User: The target is a TfoX N-terminal domain-containing protein from unclassified Candidatus Gracilibacteria.

Target sequence: MKKELPGFLEYFYEDILGGNTNYSIRKMFNGYGIFKNKKMFAYYKDDGLYFRTNPFNKDDDKENQMQYTRNGKTVFLPYFKVDESILEDNEELEKWIKSSLDY

Starting minibinder: NKFKEKLAKVIKYIEENYGTEVAIFASTVVTALLKAGIEDKEDIADALAEAVEEDPEEVKKKTLEILSSQ

Computed backbone of the complex, before any changes:
């Protein structure tokens, strides 16, 4: 039996991505990897959706960058939280997905 | 560069057991840890184990074994 996805990810896949089978979601580490044609472009963790670094988000605030503290040091991953306005605009979303895949 | 060679073996282990996609993300995590100055094998093993839902204890154990090898 397939493991239950967070409600946002079910909505994201079915409604925002239109159930397109070129996309897939896989539980990975403490979150979920989101793929197009087996290439990861986003990661979902702690109720946040993060896009891999791309030309649109490369200069975004560090507050929006995926991070955690380990041994007193802050570890930054190359993923930035995406603004909800992007998710509400399918044309922009497609540009962001392509940018994260290609950059 | 024995340490980086051992890290490459860890990533290979993850690829063989959990797939290429997981291994690519694991490599990203390791790179970020090193960039932050975290090179302790326990910290690296803990970071990799935290995320593998299926086998976190096995991932930690194998990572430590590989990083501690001769």

Reply: All structures and binding changes here come from a model's predictions for each variant, not from measurements.

User: The binder's loop residue I38 rests against target R70 and K73, while L48 in helix 3 has no stable target contact. What happens to binding with I38Y+L48I?

Reply: Predicted binding decreases, so the starting design remains the parent. The model cannot place this variant reliably. Tyrosine may be too bulky for the space isoleucine fills, but either mutation could be responsible.

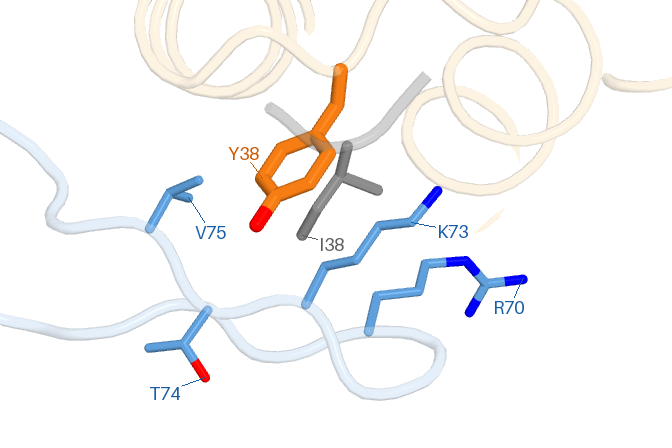
I38Y near target R70, K73 and V75, with the old side chain gray, the new one orange and target residues blue. These views use one predicted model apiece and draw its polar contacts as dashes; only those that persist from model to model count as bonds in the text.

User: True or false: I38A alone, shortening the side chain beside target R70 and K73, would outperform the parent.

Reply: False, it is predicted to underperform, again with no dependable binding position. Alanine probably cannot reach the hydrocarbon stems of arginine and lysine as isoleucine does.

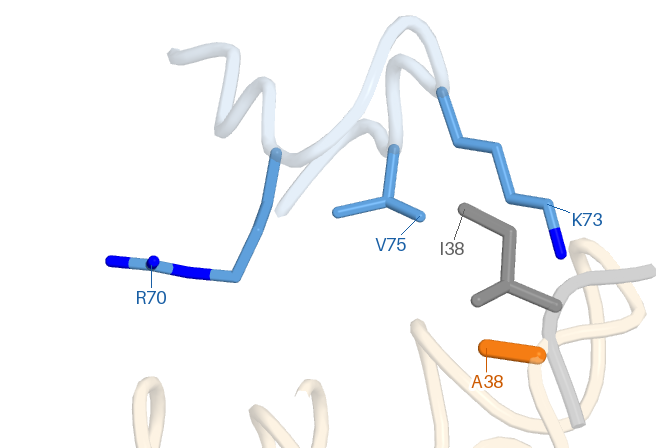
I38A beside target R70, K73 and V75.

User: D43 in binder helix 3 hydrogen-bonds to target N71. Is D43N favourable or unfavourable for binding?

Reply: Neither; it looks neutral in the prediction. N43 lies against target R70 and N71, and binder V22 and A47 pick up target F29 and R70, respectively. These contacts may offset the lost hydrogen bond. The parent stays.

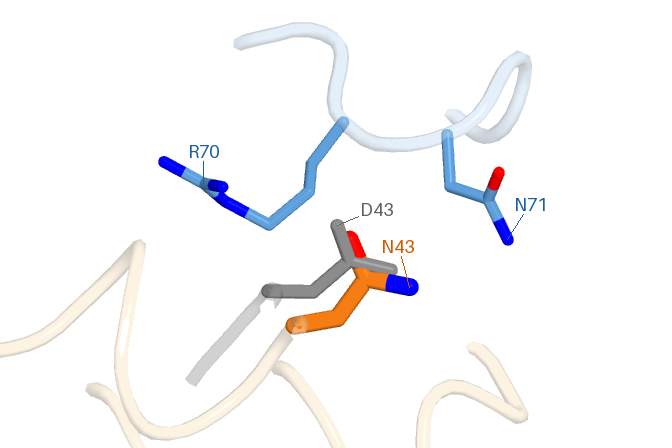
D43N beside target R70 and N71.

User: D43E instead lengthens that partner of target N71. Is this design a tighter or looser binder than the parent?

Reply: Neither; predicted affinity is about the same, and D43 stays. E43 keeps the hydrogen bond and adds a salt bridge to target R70, perhaps offset by the cost of ordering a longer side chain.

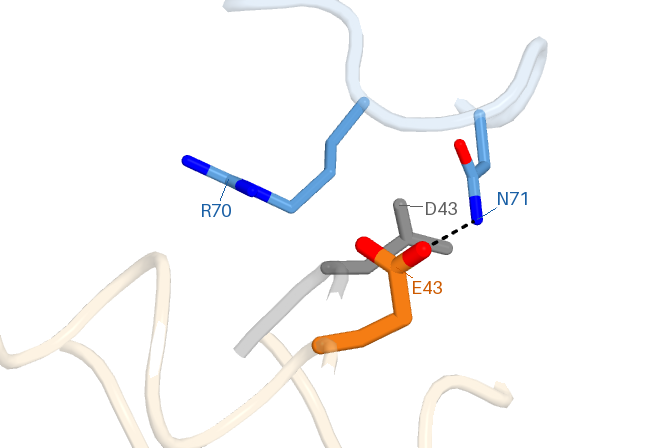
D43E beside target R70 and N71.

User: Binder A26 in helix 2 has no consistent contact, while A51 in helix 3 touches target F29 and shares a backbone hydrogen bond with it. Would one expect A26L+A51I to bind less well?

Reply: No, comparable binding is expected. Both new side chains meet target F29, as do binder V22 and V52, but position 51 loses its hydrogen bond. The added packing may only repay that loss, and neither mutation is kept.

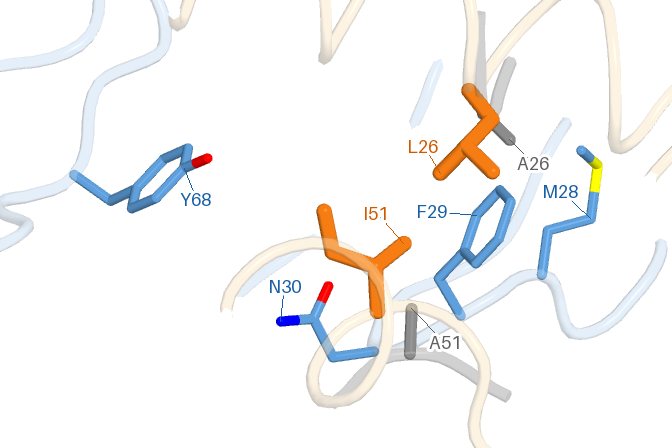
A26L+A51I near target M28, F29, N30 and Y68.

User: In binder helix 3, D46 grazes target R70 and V52 has no lasting contact. Imagine a design differing only by D46I+V52A. How would its affinity compare?

Reply: Modelled affinity is roughly unchanged, so the parent stands. I46 leans on target R70, and A52 stays uninvolved. The salt bridge to R70 passes from binder E50 to D43, while E50 hydrogen-bonds to target N30, suggesting an even exchange.

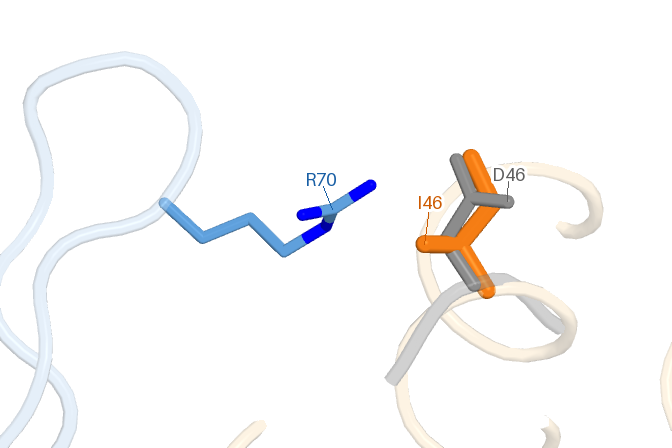
D46I beside target R70.

User: In binder helix 2, E21 forms a salt bridge with target R26 and touches F35, while F25 nestles among target M28, F29, M40, Y43 and Y79. What does E21W+F25R do to binding?

Reply: Predicted binding decreases sharply, and no convincing complex emerges. Removing a salt bridge and putting a charge into a hydrophobic patch are both plausible causes, which this pair cannot separate.

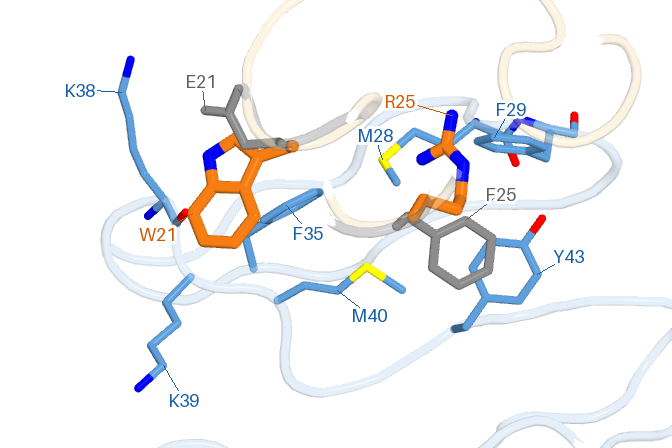
E21W+F25R overlaid on the parent's pose, near target M28, F29, F35 and M40.

User: Binder L48 has no regular target partner, and loop residue E53 touches target K27. True or false: L48P+E53L would outperform the parent.

Reply: False, the two are predicted to tie. L53 touches target K27 and F29, while P48 makes no stable contact. Gains elsewhere, including a salt bridge from binder E21 to target K38, may balance contacts lost by binder G37 and I38. The pair is not retained.

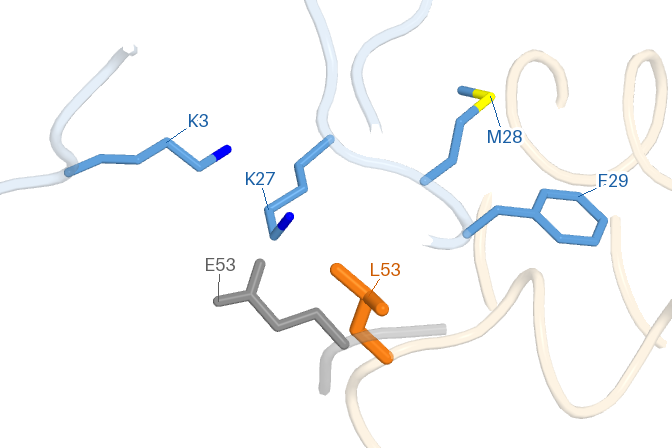
E53L near target K27, M28 and F29.

User: State whether I38S, placing a small polar residue where the binder meets target R70 and K73, is favourable or unfavourable.

Reply: Unfavourable, by the prediction, and the binder's placement becomes uncertain. Like alanine, serine probably offers too little nonpolar surface here.

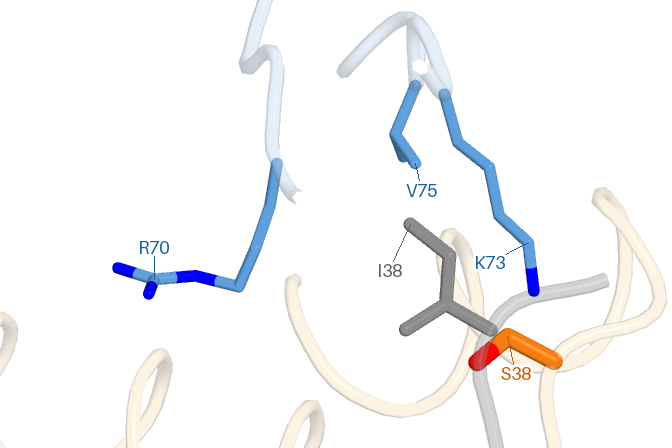
I38S beside target R70, K73 and V75.

User: V22 in binder helix 2 only brushes target R26 and M28. Is the V22I design tighter or looser?

Reply: Tighter, the model predicts. I22 now settles against both residues, so its extra carbon probably closes a small gap. The V22I design becomes the parent.

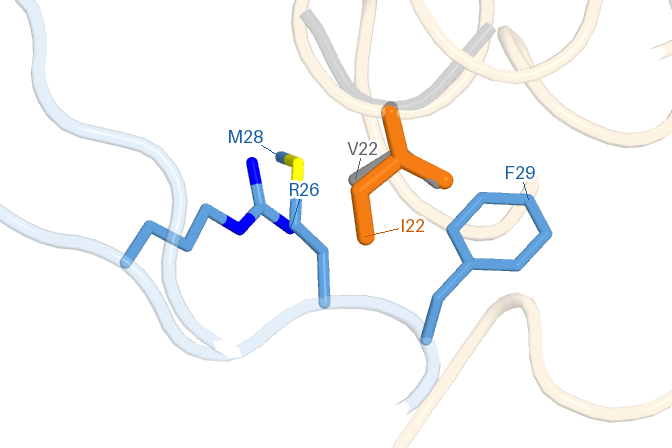
V22I near target R26, M28 and F29.

User: Binder I38 still contacts the positively charged target residues R70 and K73. Would one anticipate I38D to bind less well than this parent?

Reply: Yes, much weaker binding is predicted. D38 forms a salt bridge with target K73, but loses contact with R70, and binder G37 loses its backbone hydrogen bond to K73. Charge pairing apparently cannot replace isoleucine's fit.

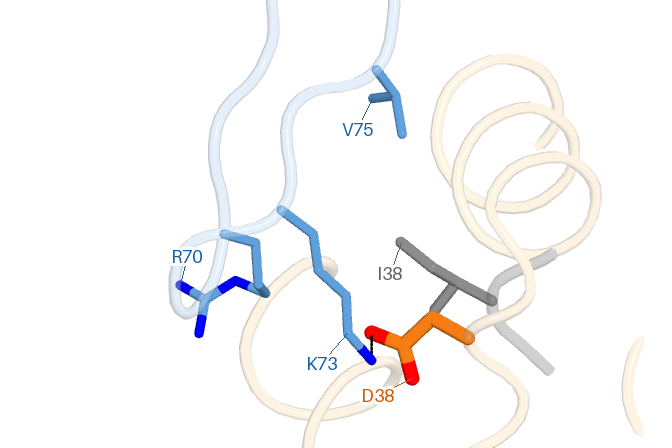
I38D beside target R70, K73 and V75.

User: Imagine I38E+E53D, with a longer acid facing target R70 and K73, and a shorter one where binder E53 now just skims target K27. How would affinity compare?

Reply: Computed affinity is far lower than the parent's. E38 pairs with target K73, but binder G37 again loses its hydrogen bond, and A36 leaves target V75. D53 has no stable partner. The resemblance to I38D points to position 38, though E53D may contribute.

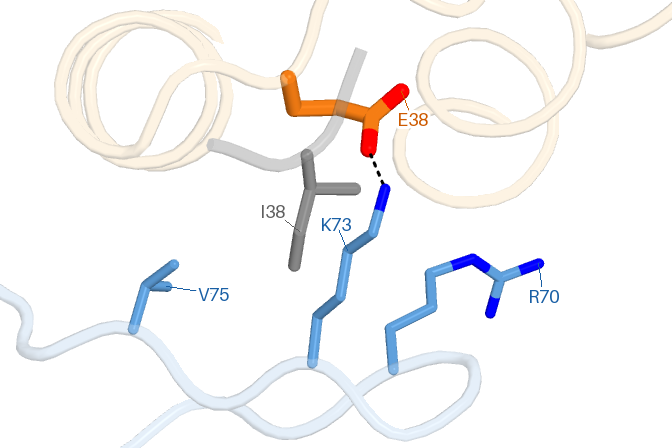
I38E beside target R70, K73 and V75.

User: In binder helix 2, I24 has no persistent contact and V29 touches target F29. What happens to binding on introducing I24Q+V29L?

Reply: Predicted binding increases. Q24 hydrogen-bonds to the backbone of target K38 and M40, and L29 spans target F29 and Y68. Binder E53 gains a salt bridge to target K27, although binder F25 loses target Y43 and Y79. Polar anchoring and longer hydrophobic reach may both help, but neither is tested alone. Both mutations join V22I in the parent.

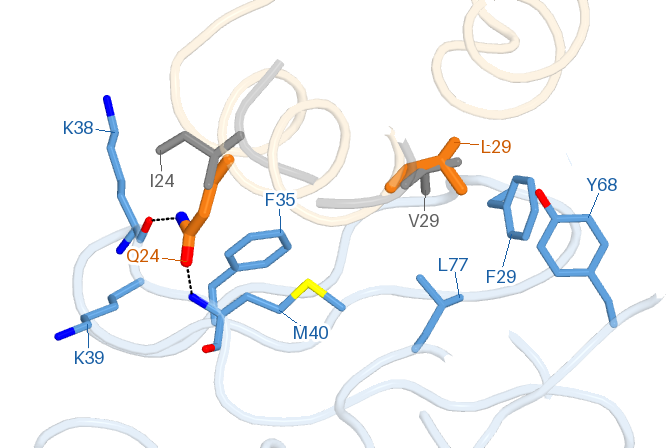
I24Q+V29L near target F29, K38, K39, M40 and Y68.

User: Binder E21 pairs with target R26 and lies against F35 and K38. True or false: E21P would outperform the parent.

Reply: False, it is predicted to underperform. P21 retains only target F35, while binder Q24 loses target M40 and binder L29 loses target F29. The missing salt bridge probably matters, and proline may also shift how the helix sits.

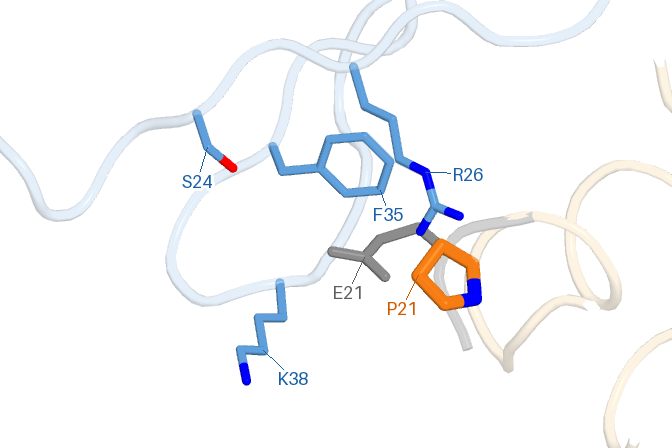
E21P near target S24, R26, F35 and K38.

User: A47 in binder helix 3 touches target R70. Is A47D favourable or unfavourable?

Reply: Favourable in the prediction. D47 forms a salt bridge with target R70 and a hydrogen bond with Y68. Binder D43 also pairs with R70, while E50 gives up that pairing and bonds to the backbone of target F29. Aspartate seems well placed to satisfy two neighbouring polar groups, and A47D is carried forward.

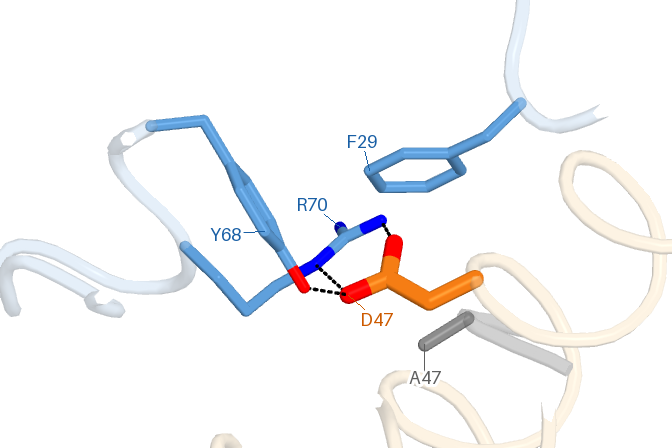
A47D near target F29, Y68 and R70.

User: T28 in binder helix 2 sits against target P78. Is the T28I design tighter or looser than the parent?

Reply: Neither; predicted affinity roughly matches. I28 reaches target Y79 as well as P78, but binder A32 loses target L77, possibly cancelling the gain. T28 stays.

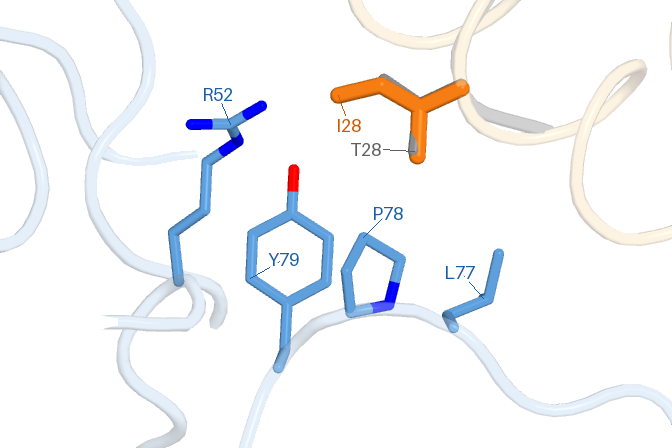
T28I near target L77, P78 and Y79.

User: Which design is best overall?

Reply: V22I+I24Q+V29L+A47D, which has a confidently modelled interface and is predicted to bind far better than the start.

Final sequence: NKFKEKLAKVIKYIEENYGTEIAQFASTLVTALLKAGIEDKEDIADDLAEAVEEDPEEVKKKTLEILSSQ

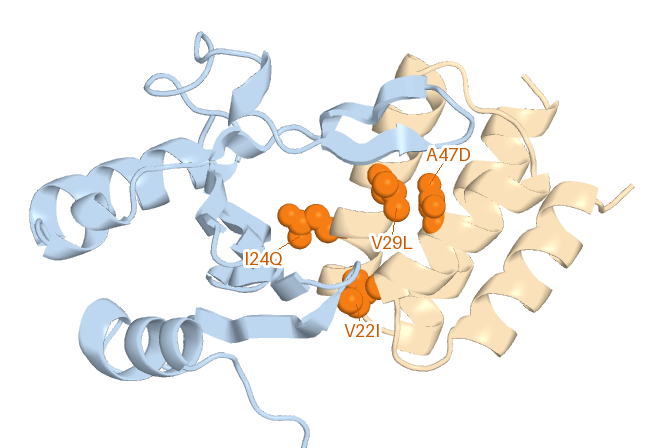
The final complex, with the target pale blue, the binder pale orange and the side chains of V22I+I24Q+V29L+A47D as orange spheres.

User: What does this target want from a binder?

Reply: The predictions favour a hydrophobic face on binder helix 2: I22 against target R26 and M28, aromatic F25 among target M28, F29 and M40, and L29 against target F29 and Y68. In the following loop, they favour isoleucine at 38 against target R70 and K73, beside the backbone hydrogen bond from binder G37.

Around that packing, they favour well-placed polar groups: an acid at binder position 21 for target R26, aspartate at 47 for target Y68 and R70, and glutamine at 24 for the target backbone, although Q24 and L29 are supported only as a pair. Binder position 43 accepts aspartate, asparagine or glutamate.

They disfavour small or acidic residues at 38, even when a salt bridge forms, along with proline at 21 and the pairs I38Y+L48I and E21W+F25R. Designs adding hydrophobic contacts at 26, 28, 46, 51 or 53 show no clear predicted gain, and each gives up another interaction, so a new contact has to be weighed against what it displaces.